Reshaping a nanobody against a Flavobacterium DUF2059 protein

The binder covers a patch of helices and adjoining loops on a DUF2059 domain-containing protein from Flavobacterium, where hydrophobic side chains lie among serines, glutamates and lysines. All structures and binding effects here come from computation, and none is an experimental finding.

Target: MKKKLLIMSMLFGVFSFSNAQSIGDLTKSANSTASKAASAATNSFDVAGIANQVMGLLSPKLKLSESQKPLVNSLVNELLNKKKNILPTAVSDKAGYASKMTAIRDLFPAKMKKIIKPEQYTALLGLLPKSASSPSVLTKMLY

Starting nanobody: QVQLQESGGGLVQAGGSLRLSCAASGNISSINYMGWYRQAPGKEREFVAAIFWDGMIVYADSVKGRFTISRDNAKNTVYLQMNSLKPEDTAVYYCASSSPDYWGQGTQVTVSS

Computed backbone of the complex, before any changes:
Amino acid sequence: MKKKLLIMSMLFGVFSFSNAQSIGDLTKSANSTASKAASAATNSFDVAGIANQVMGLLSPKLKLSESQKPLVNSLVNELLNKKKNILPTAVSDKAGYASKMTAIRDLFPAKMKKIIKPEQYTALLGLLPKSASSPSVLTKMLY
Amino acid sequence: QVQLQESGGGLVQAGGSLRLSCAASGNISSINYMGWYRQAPGKEREFVAAIFWDGMIVYADSVKGRFTISRDNAKNTVYLQMNSLKPEDTAVYYCASSSPDYWGQGTQVTVSS
Repeated sequence: MKKKLLIMSMLFGVFSFSNAQSIGDLTKSANSTASKAASAATNSFDVAGIANQVMGLLSPKLKLSESQKPLVNSLVNELLNKKKNILPTAVSDKAGYASKMTAIRDLFPAKMKKIIKPEQYTALLGLLPKSASSPSVLTKMLY
Repeated sequence: QVQLQESGGGLVQAGGSLRLSCAASGNISSINYMGWYRQAPGKEREFVAAIFWDGMIVYADSVKGRFTISRDNAKNTVYLQMNSLKPEDTAVYYCASSSPDYWGQGTQVTVSS
């Protein structure tokens, strides 16, 4: 029995991509479409561009020193790459994605606390987004 | 005040190894971490590795598994063992400490293909 596009219709609103054809295998077609959507989202996830935006916020707001800037940039890139590697699961395994993103949200302030001074850390806590709907550039890294 | 003195740079063929040293003197008890940074021509200075006073170690992704940072507390010296060197590792390597920032003068590492 061939898979149908009905499940692909449900996924249309996520990424607006390919119309694969079989109703007879809806579960397999939905997983394939979700996998392609997740791969497309991963491929469009601009680690370098988002890292520059994050550093454009953090460097002035925390008053990062010249030794802190490259180390924080390295941490930011590390976490964005971890998120990029998790993105393929964002639709097909929402609970697993949420769990792994919670780990990233905990890891970022913990590692920053070792790098920056206490007063800089207090400023960081004031910048952290509270939810996935927050309009902060940090939401792109942490949710 | 903290003074940092690098040594150990040089020319090496790809696949080779070098060991950098950074000797610290002065008020080193105030340092939170010491680390290695590098700057290739036409590029911004980038982080390589750091060792924190509590012994935590951080590496940039580009050097993990190839570089090892270590510390000899008796000599107040931090080392960077660089193995499996690639031409893209060619840079001036700087030792630095933080809070406040102190920088060494840099040591050239050149990896020929």

Numbering runs sequentially along each chain. Each step makes replacements in the working design, the best nanobody so far.

Problem: In the binder's CDR3, S98 hydrogen-bonds to target S67, and S99 rests against target K117. Are S98G and S99G together predicted to be good or bad for binding?

Solution: Good, and both enter the working design. G98 only grazes target S67 and G99 has no steady contact, but binder Y33 gains a hydrogen bond to that serine. The flexible glycines may let the loop settle better, though their separate contributions are unknown.

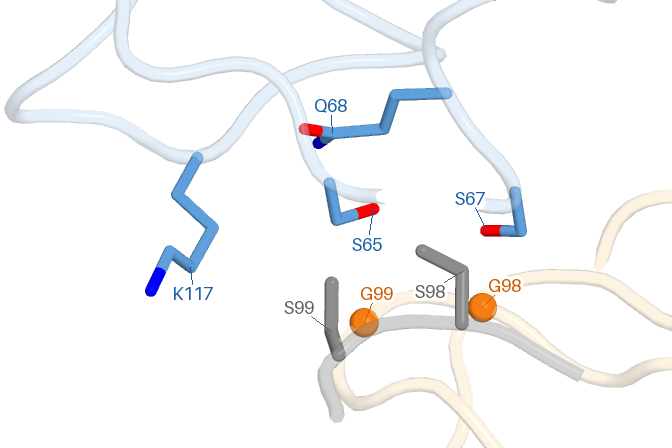
S98G and S99G near target S67 and K117, with old side chains gray, new ones orange and target residues blue. In every panel, a dashed line is a polar contact in that particular model; the text follows the consensus of the predictions, so the two can differ.

Problem: F52 in CDR2 lies against target K114 and I115, while S97 in CDR3 skims target S67. Should I expect F52L with S97N to boost binding?

Solution: No, expect a decline. L52 meets target L71 instead, and N97 still makes little contact. The pose shifts, and binder Y37, F47 and M56 each lose a contact. Leucine may fill the ring's space poorly, but either replacement could be responsible.

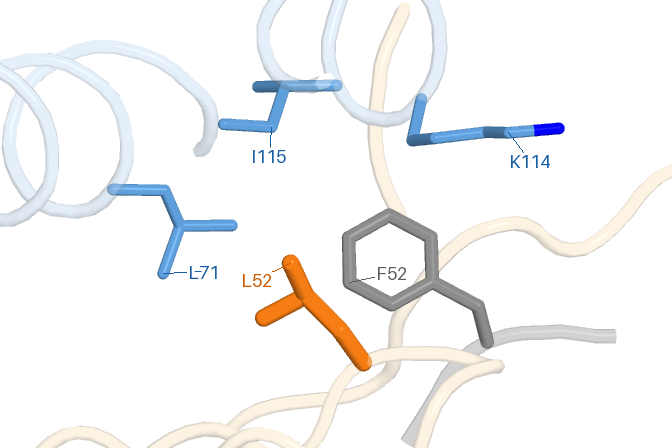
F52L with target L71, K114 and I115.

Problem: Y33 in CDR1 hydrogen-bonds to target S67 and leans on target L71. Should I expect Y33W to leave binding intact, or change it?

Solution: Expect a change for the worse. W33 touches both residues and bonds to the backbone of target I115, but the serine bond goes, as does the bond from binder N32 to the target's K114 backbone. The larger ring probably fits less well.

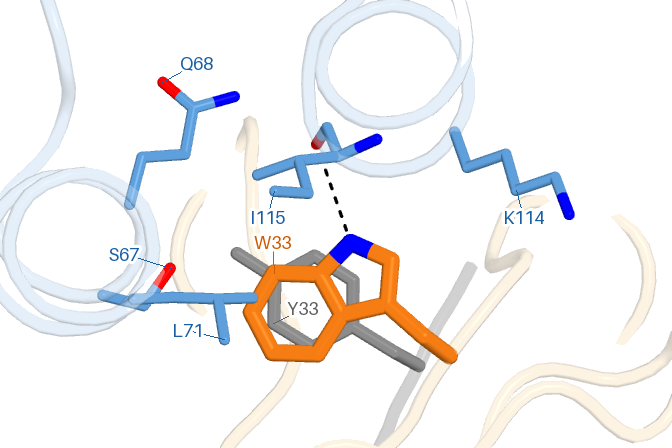
Y33W with target S67, L71 and I115.

Problem: Binder Y33 still spans target S67 and L71, and G98 grazes that serine. Following Y33D and G98A, how does predicted binding compare with the working design's?

Solution: It is far worse. D33 scarcely reaches target L71, while A98 presses on target S67 and Q68. Binder D101 loses its bonds to the target's E66 and S67 backbone. Losing the ring, crowding the loop, or both could account for this.

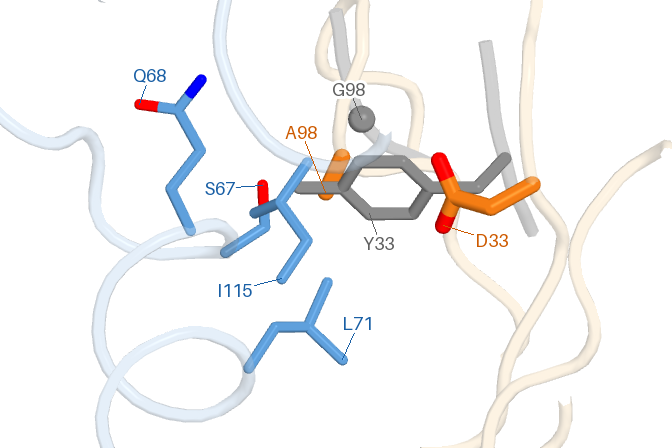
Y33D and G98A with target S67, Q68 and L71.

Problem: N32 in CDR1 bonds to the backbone of target K114. D101 in CDR3 hydrogen-bonds to target S65 and S67 and to the backbone of E66 and S67. Are N32R and D101F likely to be good or bad for binding?

Solution: Very bad, with no reliable placement of the binder predicted. Phenylalanine cannot reproduce the aspartate's hydrogen bonds, a plausible cause, although the arginine may contribute.

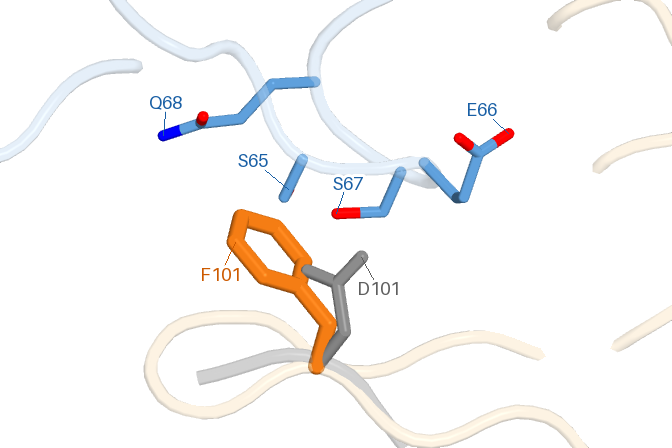
D101F near target S65, E66 and S67, with the variant laid onto the earlier pose.

Problem: Binder D101 keeps those bonds to the target's S65–S67 loop in the working design. Should I expect D101L alone to boost binding?

Solution: No, expect a steep decline, again without a trustworthy pose. Leucine is close to aspartate in size but has no side-chain oxygens, which suggests that this loop needs a partner able to accept hydrogen bonds.

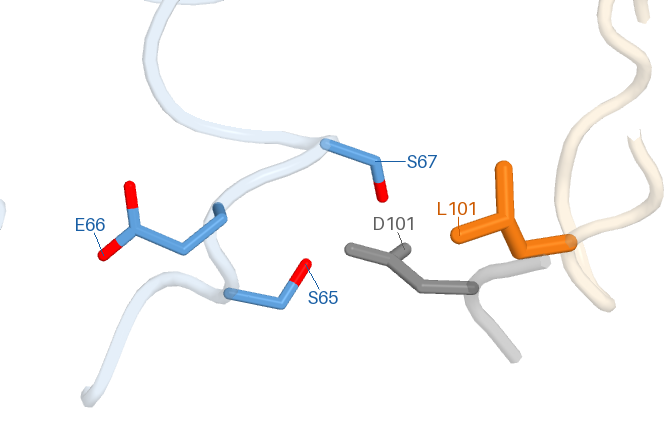
D101L with target S65, E66 and S67.

Problem: Binder N32 bonds to the target's K114 backbone, and G99 has no lasting contact. Should I expect N32Y with G99R to leave binding intact, or change it?

Solution: Expect a change for the better, and both are carried forward. Y32 only brushes target K114, but R99 lies along target I116 and K117 and bonds to the I116 backbone. Arginine's long chain and hydrogen-bond donors seem suited to this loop, though the pair shares the result.

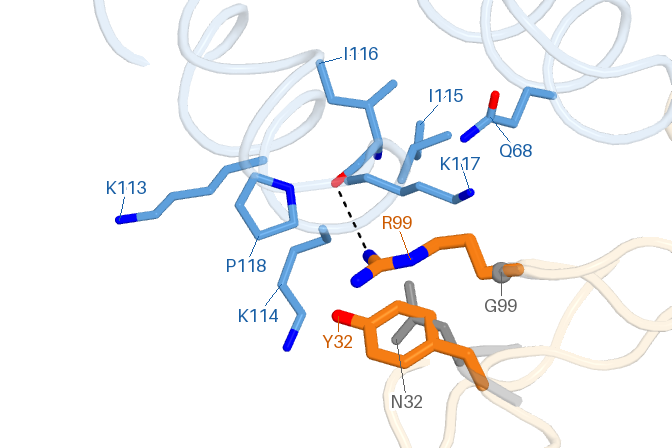
G99R and N32Y with target K114, I116 and K117.

Problem: Binder Y32 makes only glancing contact with target K114. Following the reversal Y32N, how does predicted binding compare with the working design's?

Solution: It is worse, even though N32 regains its backbone bond, binder V58 meets target L71, and binder D61 no longer sits near the like-charged target E78. Tyrosine is thus preferred here, for reasons the contacts do not reveal.

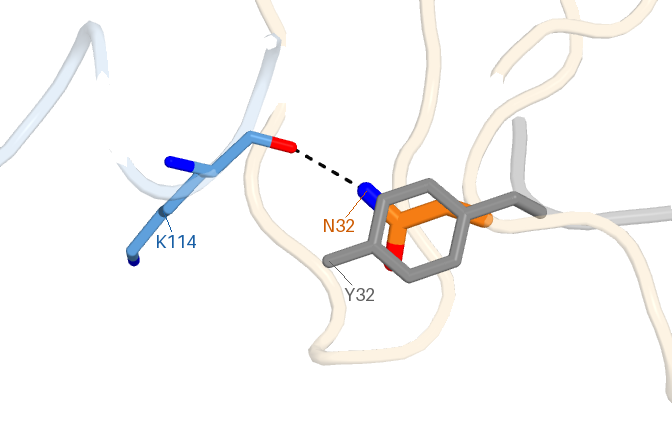
Y32N beside target K114.

Problem: Binder Y33 hydrogen-bonds to target S67 and rests on both that serine and target L71. Is Y33L predicted to be good or bad for binding?

Solution: Very bad. L33 keeps only the leucine contact, and the pose shifts. Binder Y37 and F47 lose target P70 and S74 respectively, and binder D54 loses its salt bridge to target K114. A hydrophobic side chain alone apparently cannot replace tyrosine's shape and hydroxyl.

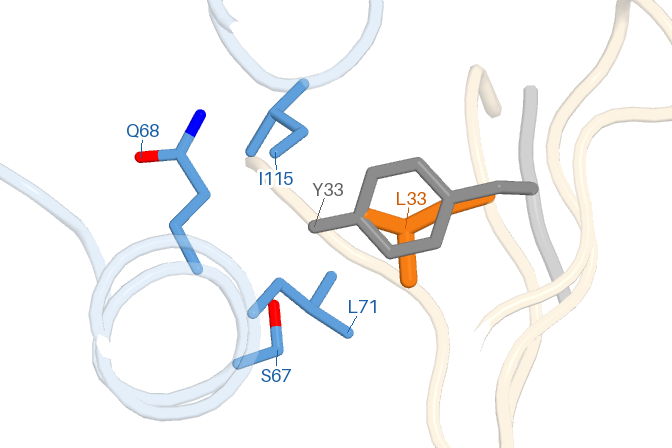
Y33L with target S67 and L71.

Problem: M56 in CDR2 lies against target K114, and binder R99 holds target I116 and K117. Should I expect M56Q with R99W to boost binding?

Solution: No, a decline is likely. Q56 adds a hydrogen bond to target K114, and W99 spreads over target Q68 and I115–K117. However, the arginine's backbone bond and binder D54's salt bridge disappear, as does packing by binder Y33 and W103 on target L71 and E66. These losses may outweigh the gains, with neither replacement singled out.

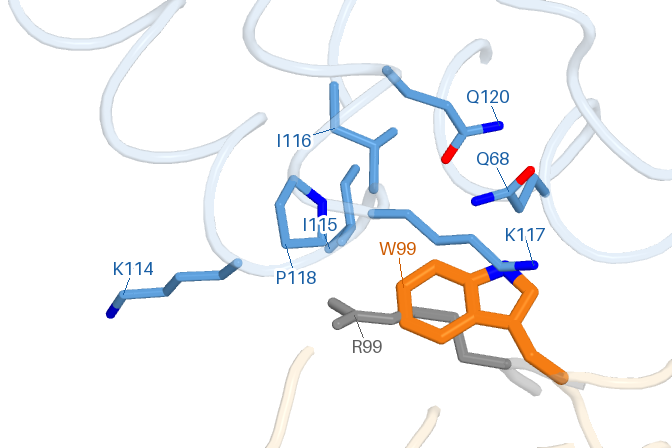
R99W with target Q68, I115, I116 and K117.

Problem: V58 in CDR2 hardly reaches target L71. Should I expect V58Y to leave binding intact, or change it?

Solution: Expect a change for the better, so Y58 joins the working design. Its ring lies on target S74 and L75, and it hydrogen-bonds to target E78, probably exploiting helix surface that valine cannot reach. Binder R45 gains a salt bridge to target E66, and binder A50 and Y33 gain packing, while Y37 and F47 give some up.

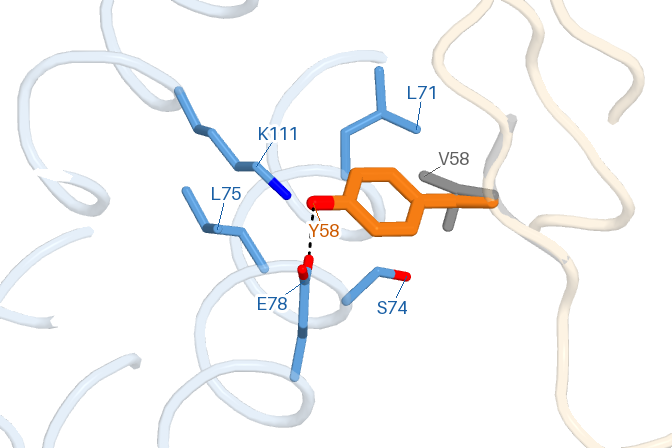
V58Y with target S74, L75 and E78, with the old binder laid onto the new pose.

Problem: Binder Y32 brushes target K114, and D101 grips the target's S65–S67 loop. Following Y32R and D101Y, how does predicted binding compare with the working design's?

Solution: It is far worse, and no dependable pose emerges. The arginine's share is unknown, but the result fits the earlier losses at position 101: a bulky tyrosine is unlikely to mimic a compact carboxylate.

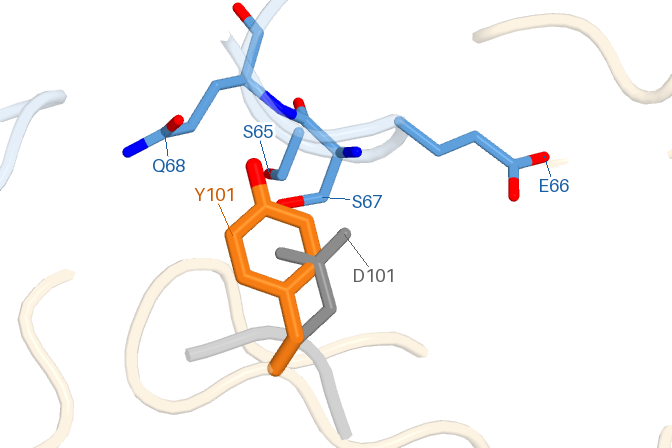
D101Y near target S65, E66 and S67, with the variant laid onto the earlier pose.

Problem: A50 in CDR2 touches target L71. Binder R99 now bonds to the target's K113 and K114 backbone and lies along I115–K117. Are A50E and R99L likely to be good or bad for binding?

Solution: Very bad, leaving the predicted placement uncertain. Glutamate would put a charge against a hydrophobic residue, and leucine cannot make the arginine's bonds. Either might be enough.

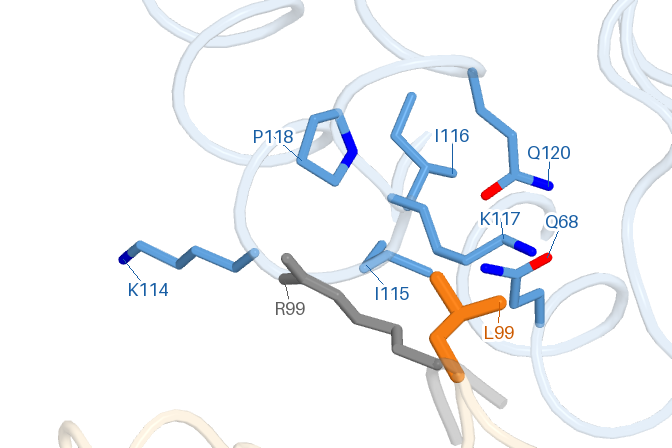
R99L near target K114, I116 and K117, with the variant laid onto the earlier pose.

Problem: Binder Y33 bonds to target S67 and shares target L71 and I115 with binder F52, which also touches target K114. Should I expect Y33N with F52Y to boost binding?

Solution: No, expect a large drop, with no convincing pose. Asparagine removes a ring from this hydrophobic cluster, and Y52 adds a hydroxyl that may not fit. Their effects cannot be separated.

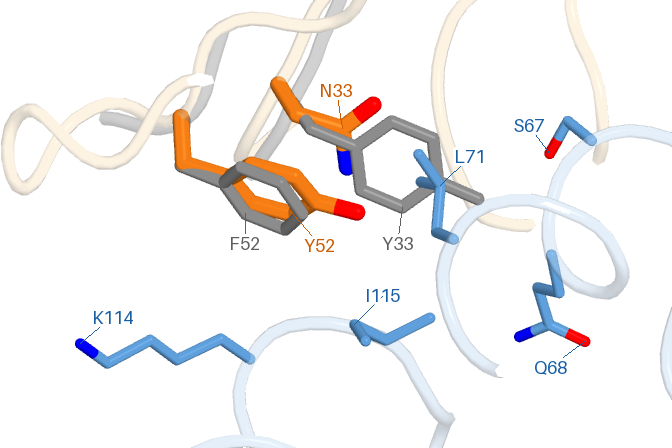
F52Y and Y33N near target S67, L71 and I115, with the variant laid onto the earlier pose.

Problem: Binder Y33 links target S67, L71 and I115, while Y58 covers target S74 and L75 and bonds to E78. Should I expect Y33F with Y58N to leave binding intact, or change it?

Solution: Expect it to become much worse. F33 touches target S67 and L71 without a hydrogen bond, and N58 merely grazes that leucine. Binder R45's salt bridge also goes. Losing both tyrosines' bonds and some of their packing probably contributes.

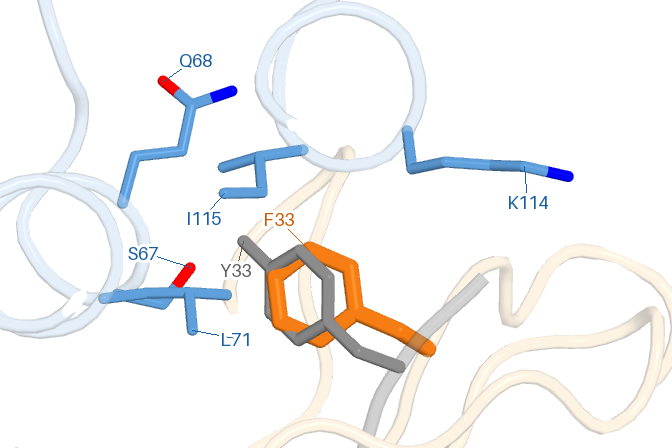
Y33F with target S67, L71 and I115.

Problem: Binder Y58 holds target S74, L75 and E78, and R99 follows target K113–K117. Following Y58L and R99Y, how does predicted binding compare with the working design's?

Solution: It is far worse. L58 touches target I115 instead, and Y99 keeps only target K117. Both positions lose their hydrogen bonds, and binder R45 its salt bridge. A new bond from binder Y32 to the target's K114 backbone seems too little compensation.

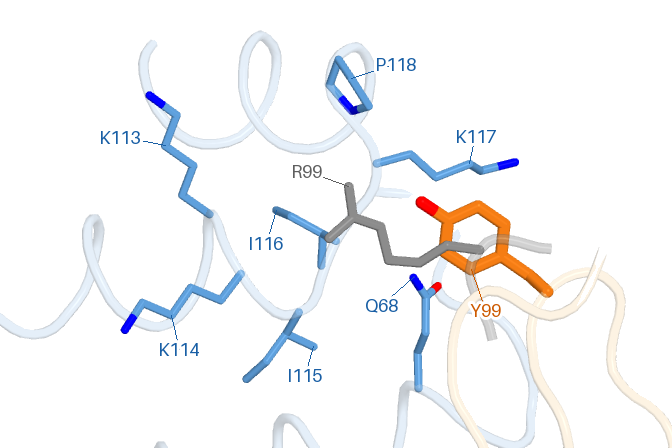
R99Y with target K113, K114 and K117.

Problem: D54 in CDR2 rests against target K114 and forms a salt bridge with it. Is D54W predicted to be good or bad for binding?

Solution: Bad. W54 finds no stable contact, and binder M56 also loses that lysine. The position appears to benefit from an opposite charge more than from bulk.

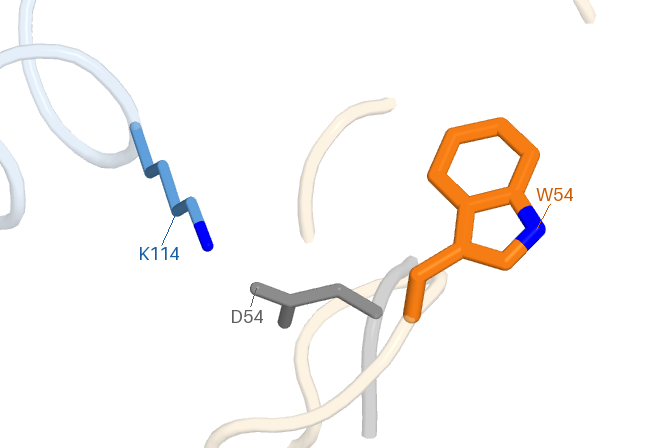
D54W beside target K114.

The best design overall carries N32Y, V58Y, S98G and S99R. It is predicted to bind far better than the starting nanobody, and its interface is modelled with confidence.

Final nanobody: QVQLQESGGGLVQAGGSLRLSCAASGNISSIYYMGWYRQAPGKEREFVAAIFWDGMIYYADSVKGRFTISRDNAKNTVYLQMNSLKPEDTAVYYCASGRPDYWGQGTQVTVSS

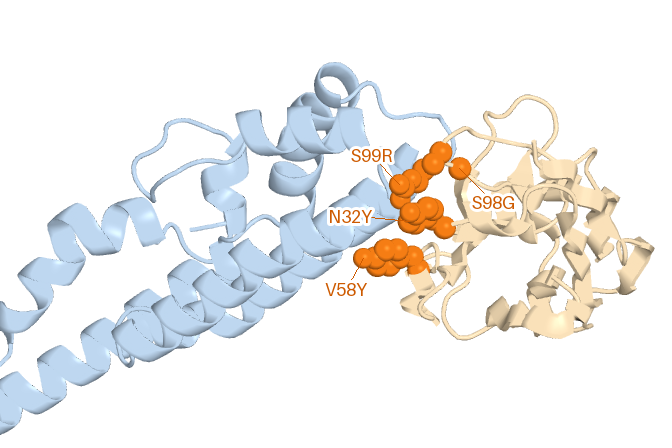
The final complex, with the target pale blue, the binder pale orange and side chains that differ from the start as orange spheres.

The predictions favor a binder with aspartate at 101 to bond with the target's S65–S67 loop, and tyrosine at 33 to link target S67 with L71 and I115. They also favor tyrosine at 58 to reach target S74, L75 and E78, and aspartate at 54 opposite target K114. Tyrosine is preferred to asparagine at 32 despite little contact.

Evidence from paired replacements is less direct, but supports a small G98, a long hydrogen-bond donor in R99, and nonpolar A50 and F52 against target L71. Binder framework residues Y37, R45, F47 and W103 also meet the target, but are never varied. The predictions argue against exchanging the bonding side chains at 33, 54, 58, 99 and 101 for hydrophobic bulk, or shrinking the tyrosines that both pack and bond.